How does a nanobody grip a site that mixes greasy side chains with polar groups? On this target, a bacterial DNA topoisomerase type IA zinc finger domain-containing protein, a helix ending in phenylalanine, histidine and leucine lies near a strand bearing isoleucine and proline. A binder must bury nonpolar surface without leaving the histidine or nearby backbone short of hydrogen-bond partners.

Target: MRKTEFCNHYQAMSDHDECKIGVPYEKFIGLSYDQRPCFLRGCGPAPGGCEHQIFPTPDEIAIREAEMNKRYERMGKARKSIEFHLGGPWKRGTPGASGSIPCPNCDGTLRFSRAGYNGHIHAGCTTPNCCAWME

Starting nanobody: EVQLVESGGGLVQTGGSLRLSCTASGSISGINSIGWYRQVPGTQYELVAGITRGGRILYEDSVKGRFTISRDNAKNTLYLQMNSLKPEDTGMYYCAGYDAAQGTFSWGQGTQVTVSS

Folding the sequences together gives this model.
């Protein structure tokens, strides 16, 4: 099931999911995600339990997918820049490092760390909504 | 901490050449990576060419074969030889370096390169 195929009223929050127009989540307690009217039907006909259900049109899906691909591209550019400035891809024995470099996606600053023991990168740009990730 | 001063920019015709220089106030060999960034106003800083302490070199695809980065550690100087210049190479060019010990990135003041058609 594609993550971009959910009801236009659906909103994920950091600690819960909610409906933008206020349909209470408790109305759907006991349903699997595939059975909830807020998500595109994945395993068969979804229950028709919400009169306000609206799924994205093909054009809206394309817009969501383009936005996701742009975020992936921004992360890839940022990761490549960090690796260059740290001397190349991580390999066993490379010391951990942290710091700041120019963001390749905007005029902001890319803050990062790369763990010495496994090479995982945590990074974020100072410009809101530009790029950020944890590995 | 490290101060970087660029020179060598200017106005040149398409097909011409320029050599940029960047002199560091501290040891350039102590910087994990150093290079040349360029910016057209309103856009991001683009790493045009860079060189690491270990000698790994990176060029932006559009300048490969035309630009050559080099350094002279004894003079604490980084160079960018720019040949076969095109109007799209126009921009402000900055010398910049990353110091892993401090976790900081140092910028020069920039030198303008303008390539006329």
């Amino acid at each position: 099931m594609r993550k971009t195929e959910f009801c236009n009223h659906y909103q994920a929050m950091s600690d819960h999911d909610e409906c933008k127009i206020g349909v209470p989540y408790e109305k759907f307690i006991g349903l699997s995600y595939d059975q909830r009217p807020c998500f595109l039907r994945g395993c068969g006909p979804a229950p028709g339990g919400c009169e306000h259900q609206i799924f994205p049109t093909p054009d809206e899906i394309a817009i969501r997918e383009a936005e996701m691909n742009k975020r992936y591209e921004r992360m890839g550019k940022a990761r490549k820049s960090i690796e260059f400035h740290l001397g190349g891809p991580w390999k066993r024995g490379t010391p951990g490092a942290s710091g700041s470099i120019p963001c390749p996606n905007c005029d902001g600053t890319l803050r990062f760390s790369r763990a010495g023991y496994n090479g995982h990168i945590h990074a974020g740009c100072t410009t809101p909504n530009c790029c950020a990730w944890m590995e | 901490e490290v101060q970087l001063v660029e020179s060598g920019g200017g106005l040149v015709q398409t097909g011409g050449s320029l050599r940029l220089s960047c002199t560091a106030s501290g040891s350039i060999s102590g910087i994990n990576s150093i290079g040349w960034y360029r910016q057209v106003p309103g856009t991001q800083y683009e790493l045009v060419a860079g060189i690491t302490r270990g000698g790994r070199i990176l060029y932006e695809d559009s300048v490969k074969g035309r630009f050559t980065i080099s350094r002279d550690n004894a003079k604490n100087t980084l160079y960018l030889q720019m040949n076969s210049l095109k109007p799209e190479d126009t921009g402000m060019y900055y010398c910049a370096g990353y110091d892993a010990a401090q976790g900081t990135f140092s910028w020069g003041q920039g030198t303008q390169v303008t390539v006329s058609s």

All structures and binding outcomes here are computed, not measured. Numbering is sequential along each chain and follows no antibody scheme. Each variant is built on the baseline, the best design so far.

## Variant 1

Does S33L+G50Y leave the nanobody binding better or worse than the starting design?

Prediction: Much worse, so the baseline stays. In CDR1, S33 originally hydrogen-bonds to target H85, while G50 in CDR2 grazes target F84. The variant has no reliable placement on the target. Leucine cannot supply that hydrogen bond and tyrosine may crowd F84, but their effects cannot be separated.

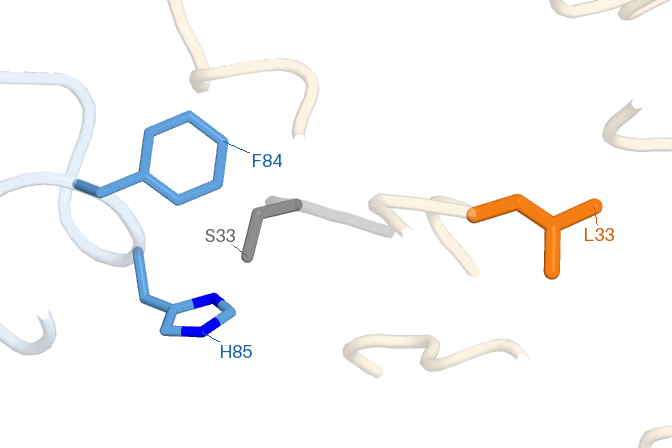
S33L overlaid on the baseline pose near target F84 and H85, with the old side chain gray, the new one orange and target residues blue. Here and below, any dashes link polar atoms that lie close in one sampled model; the description keeps to bonds found in a majority of the models.

## Variant 2

Does I31L+T52N retain less affinity than the baseline?

Prediction: No, it holds much more and becomes the baseline. In CDR2, T52 only rests against target F84, whereas N52 also hydrogen-bonds to its backbone and reaches target G87. An amide plausibly suits the exposed backbone at a helix end. Position 31 in CDR1 makes no lasting contact either way, though it could act indirectly.

Elsewhere, the backbone of binder Y45 gains a bond to target D107. Binder L47 leaves target F84, and binder Y98 loses target L86 and its bond to the backbone of target S98.

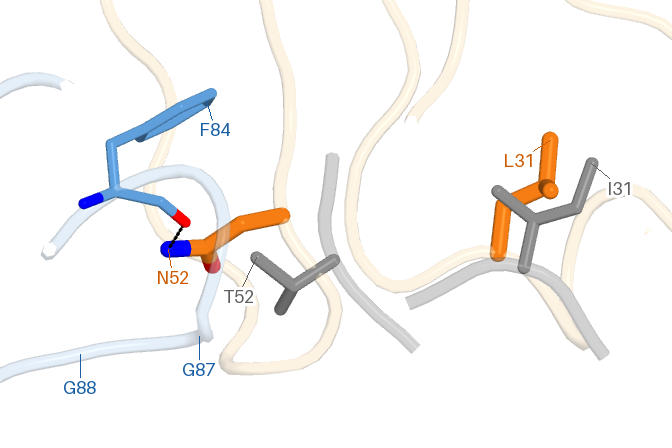
I31L+T52N with target F84, G87 and G88.

## Variant 3

Does R56T+F105L strengthen or weaken the complex?

Prediction: It strengthens it, and both mutations are kept. T56 in CDR2 settles against target F84, which arginine only brushed. In CDR3, L105 keeps target P102 but gives up phenylalanine's contacts with H85 and I101. Binder N32 now meets target L86 and bonds to its backbone, and binder Y37 leans on target H85, although the Y45 bond disappears. A closer fit around the helix may outweigh the losses.

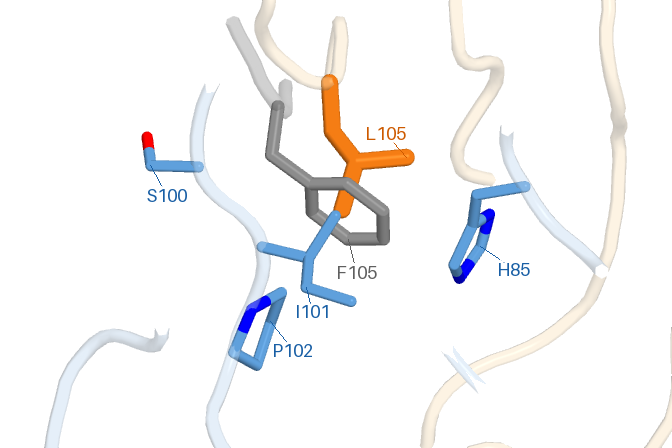
F105L with target H85, S100, I101 and P102.

## Variant 4

What is the binding consequence of G54H+L105I?

Prediction: Greatly reduced binding, so neither mutation is kept. I105 adds contact with target I101, but H54 in CDR2 replaces glycine's backbone hydrogen bond to target G87 with simple packing. Binder N32 and N52 also lose their bonds to the helix backbone, suggesting that extra nonpolar contact cannot repay a disrupted polar network.

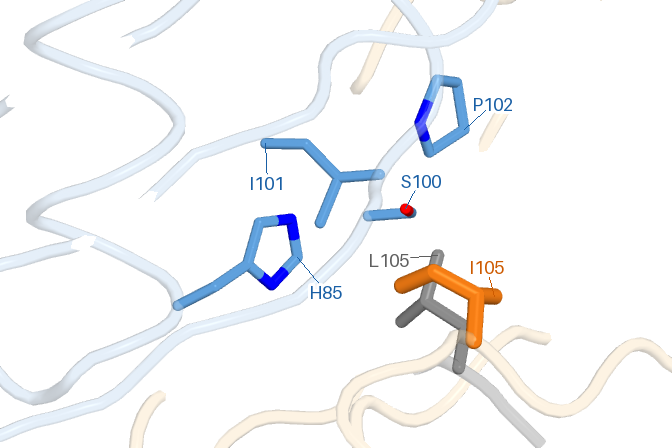
L105I with target H85, S100, I101 and P102.

## Variant 5

Does G50S+L105M still hold the target as well as the baseline?

Prediction: No, it holds far less well and is discarded. No dependable complex emerges. Serine may crowd target F84, or flexible methionine may fit target P102 less well than leucine.

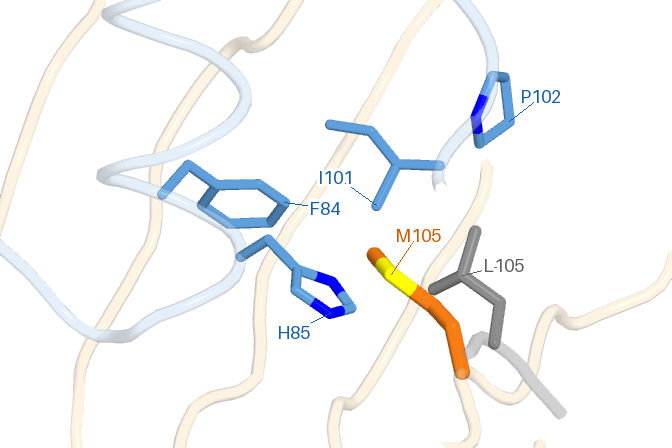
L105M with target F84, H85, I101 and P102.

## Variant 6

Does I51V+Y98S impair binding?

Prediction: Yes, and the baseline stands. Position 51 in CDR2 skims target F84 either way. In CDR3, Y98 covers target H85, L86, I101 and F112, while serine offers only a bond to the H85 backbone. Binder S33 shifts its bond to that backbone, binder Y37 loses its bond to H85, and binder N32 loses its bond to L86. Despite new contacts elsewhere, uncovering the hydrophobic patch is the likely cost.

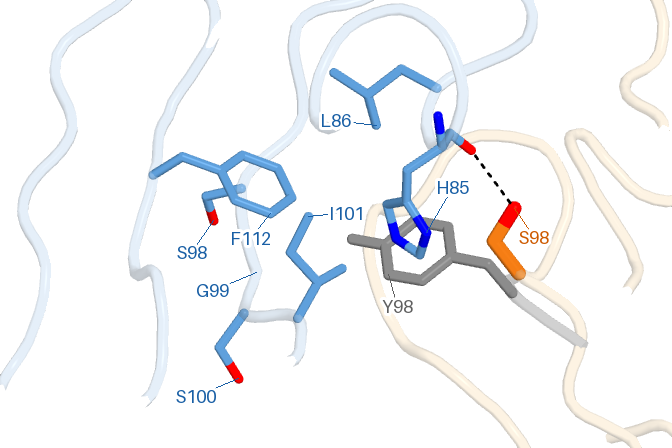
Y98S with target H85, L86, I101 and F112.

## Variant 7

Is binding better or worse with S33F+Y98F?

Prediction: Better, making this the baseline. F33 gives up serine's hydrogen bond but still lies against target F84 and H85. F98 loses target H85 while keeping L86, I101 and F112, nonpolar partners with no use for a hydroxyl. Binder Y45 and L105 gain contacts with target P102 and I101, respectively. Better hydrophobic burial may explain the gain, though neither mutation is isolated.

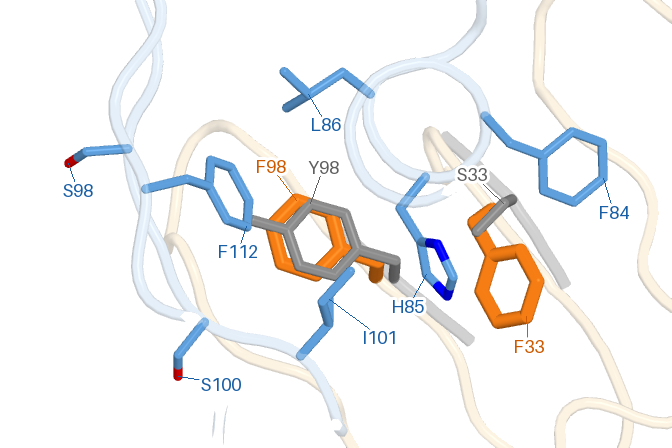
S33F+Y98F with target F84, H85, L86, I101 and F112.

## Variant 8

Does G30N+R53S retain less affinity than the baseline?

Prediction: No, about the same, and the baseline is unchanged. Position 30 in CDR1 has no persistent contact before or after. Position 53 in CDR2 goes from brushing target G87 to brushing L86 as well. Both appear peripheral.

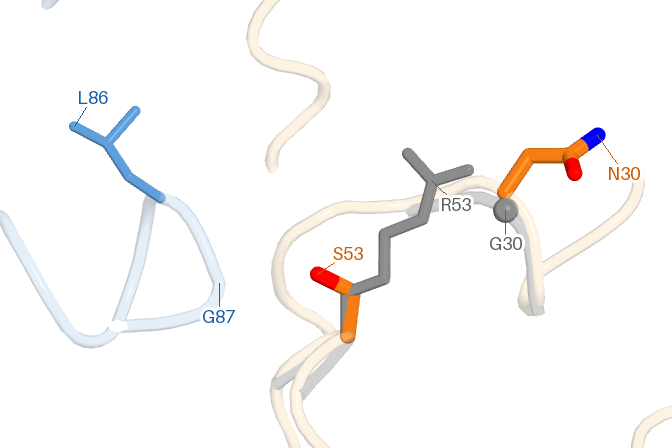
G30N+R53S with target L86 and G87.

## Variant 9

Does G50A+L58V strengthen or weaken the complex?

Prediction: It weakens it sharply and is dropped. Binder G50 and L58, both in CDR2, border target F84, and the variant finds no convincing pose. Even a methyl group may be too much at 50, or the shorter valine may lose leucine's contact with the ring.

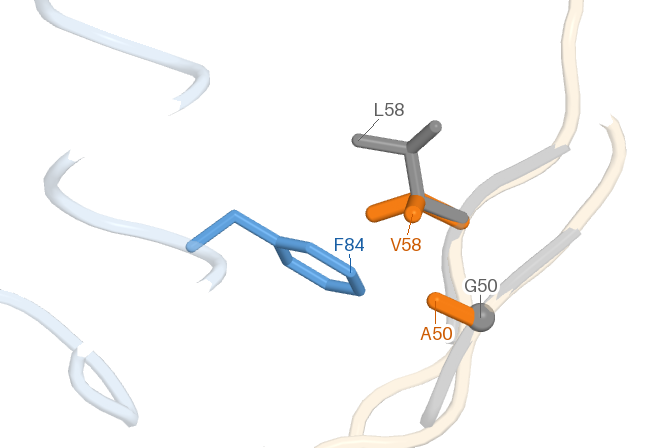
G50A+L58V overlaid on the baseline pose beside target F84.

## Variant 10

What does G50L+R53T do to binding?

Prediction: Binding falls steeply, and the baseline stays. The complex cannot be placed reliably. Since position 53 accepts serine, suspicion falls on 50, where tyrosine, serine, alanine and leucine all accompany large losses. Target F84 probably needs the room that glycine leaves.

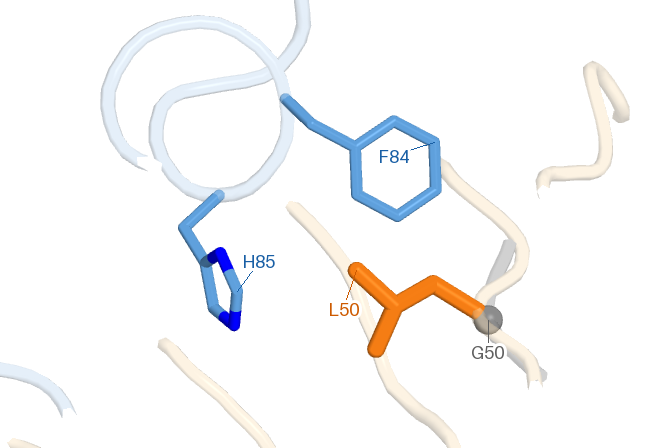
G50L overlaid on the baseline pose beside target F84 and H85.

## Variant 11

Does G54D+G103K hold onto the target as well as before?

Prediction: No, far less well, so it is set aside. In the baseline, G54 and CDR3's G103 form backbone-to-backbone hydrogen bonds with target G87 and S100, respectively. A side chain could hinder either close approach, but without a trustworthy pose the cause remains open.

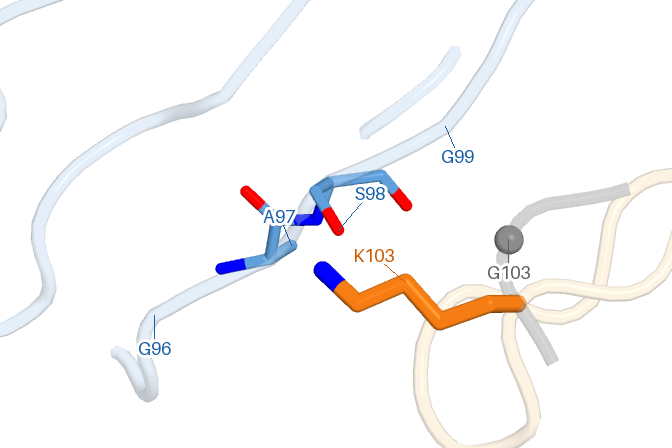
G103K overlaid on the baseline pose beside target G96, A97, S98 and G99.

## Variant 12

Does N32S+L105F impair binding?

Prediction: No, binding is about equal, and the baseline is retained. S32 in CDR1 still touches target L86 and moves its hydrogen bond from that residue's backbone to H85's. F105 covers target I101 and P102 as leucine does. Binder Y45 loses target P102 and binder G103 its bond to target S100, with little apparent net cost.

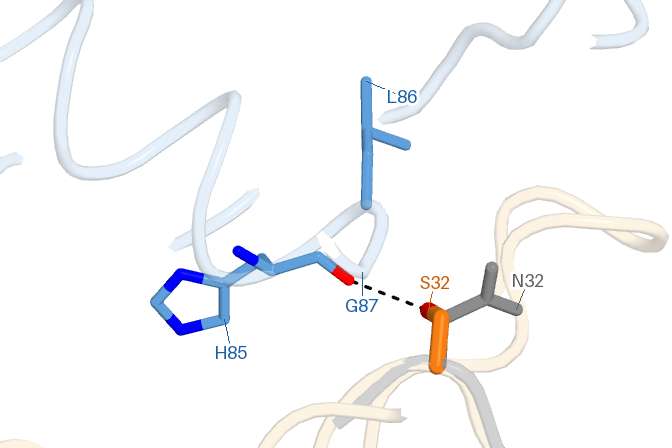
N32S with target H85, L86 and G87.

## Variant 13

Does F33S+Q102R leave binding better or worse?

Prediction: Neither, so the baseline stays. S33 keeps contact with target F84 and H85 and restores the hydrogen bond to H85, against which binder Y37 packs again. Position 102 in CDR3 has no stable contact either way. This hints that Y98F drives the gain in variant 7, though Q102R clouds the comparison.

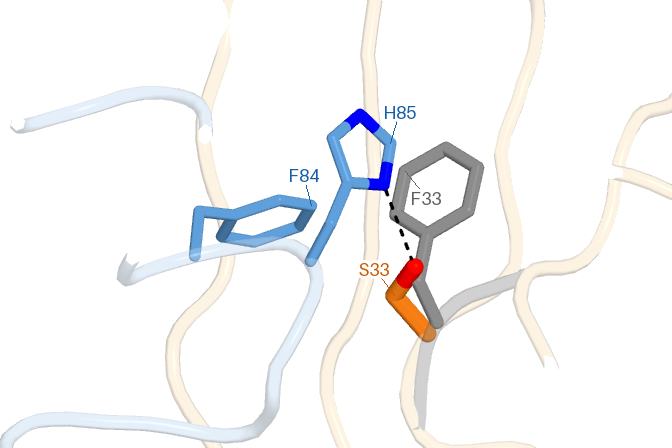
F33S with target F84 and H85.

## Variant 14

Does F33Y+I51L retain less affinity than the baseline?

Prediction: Yes, much less, and it is discarded. There is no credible pose to explain why. The added hydroxyl may fit poorly against target F84 and H85, or leucine may reshape CDR2, even though I51 scarcely meets the target.

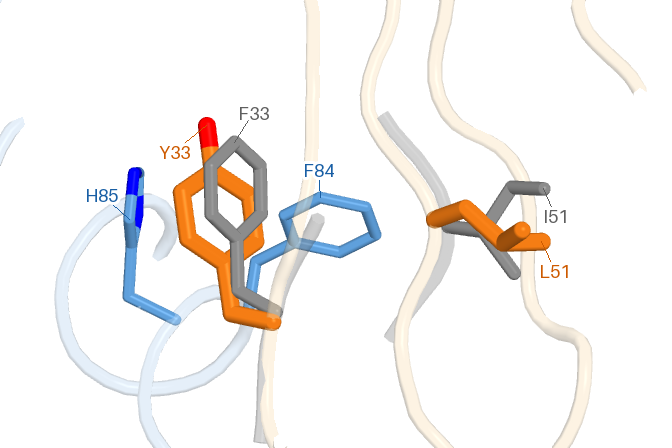
F33Y+I51L overlaid on the baseline pose beside target F84 and H85.

## Variant 15

Does N32T+G54D strengthen or weaken the complex?

Prediction: It does neither and is not adopted. T32 keeps target L86 and bonds to the H85 backbone, as serine does. D54 preserves the backbone bond to target G87, although binder Q44, L47 and L105 shed contacts. Aspartate is tolerated here, which points to G103K as the likelier problem in variant 11.

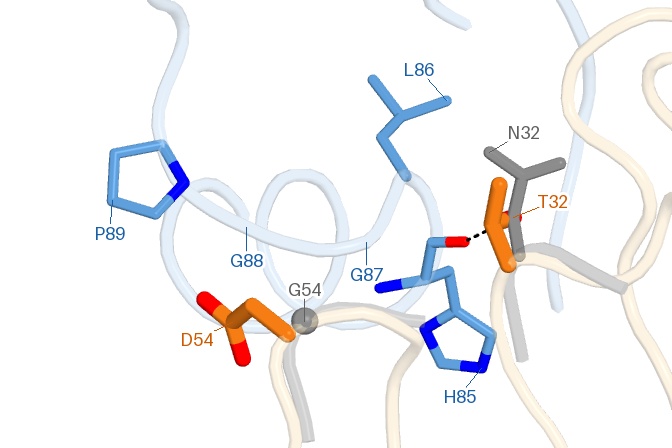
N32T+G54D with target H85, L86, G87, G88 and P89.

## Variant 16

How does I51P+F98Y affect binding?

Prediction: Binding is greatly reduced, and the baseline stands. The variant has no well-defined pose. Tyrosine at 98 fits against target L86, I101 and F112 in earlier baselines, so proline is the stronger suspect. Lacking a backbone NH, it may distort the strand leading to binder N52.

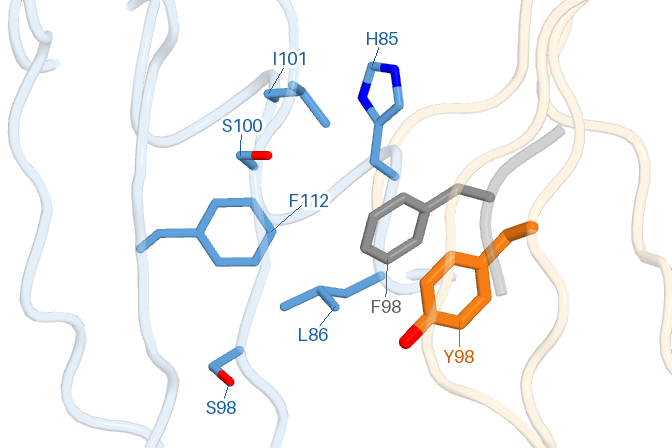
F98Y overlaid on the baseline pose beside target H85, L86, I101 and F112.

## Variant 17

Does F33L+L58I still hold the target as well as the baseline?

Prediction: No, far less well, and neither mutation is kept. Both original residues press against target F84, and the variant cannot be positioned with confidence. Both replacements remain hydrophobic, suggesting that shape matters around this ring.

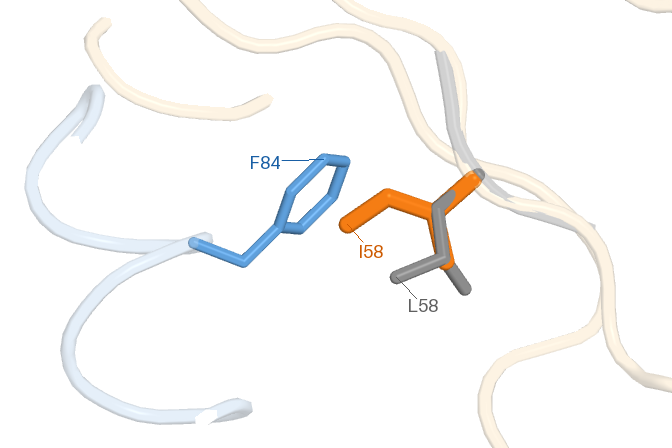
L58I overlaid on the baseline pose beside target F84.

## What the target wants

The best design is variant 7, carrying I31L+S33F+T52N+R56T+Y98F+F105L. It is predicted to bind far better than the start, with a confidently modelled interface.

Final sequence: EVQLVESGGGLVQTGGSLRLSCTASGSISGLNFIGWYRQVPGTQYELVAGINRGGTILYEDSVKGRFTISRDNAKNTLYLQMNSLKPEDTGMYYCAGFDAAQGTLSWGQGTQVTVSS

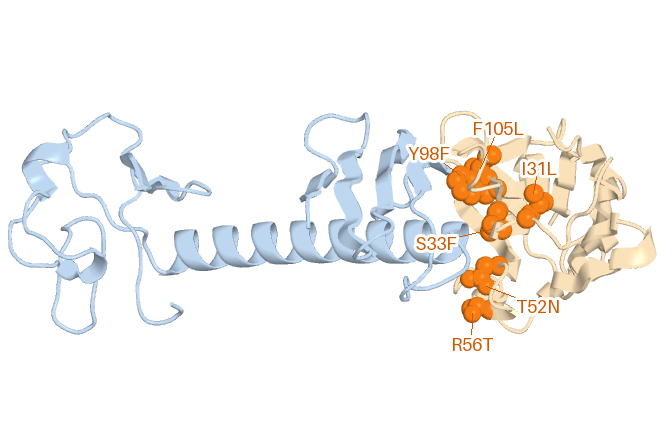
The final complex, with the target pale blue, the binder pale orange and side chains that differ from the start as orange spheres.

Around target F84, the predictions favor glycine at binder position 50, with L47, T56 and L58 lining the ring and phenylalanine or serine at 33. At the helix end they favor hydrogen bonds to the target backbone, supplied by binder N52, the backbone of 54 and a small polar side chain at 32. Framework Y37 provides a partner for target H85.

Over target L86, I101 and F112, they favor an aromatic residue at binder position 98, probably phenylalanine. Leucine or phenylalanine at 105 covers target I101 and P102, with framework Y37, Y45 and W107 also surrounding that proline. Binder positions 30, 53 and 102 appear more forgiving.

The predictions argue against any side chain at binder position 50, proline at 51, serine at 98 and lysine in place of G103. Histidine at 54, leucine or tyrosine at 33 and beta-branched residues at 58 also deserve caution, although each of these warnings rests on paired mutations.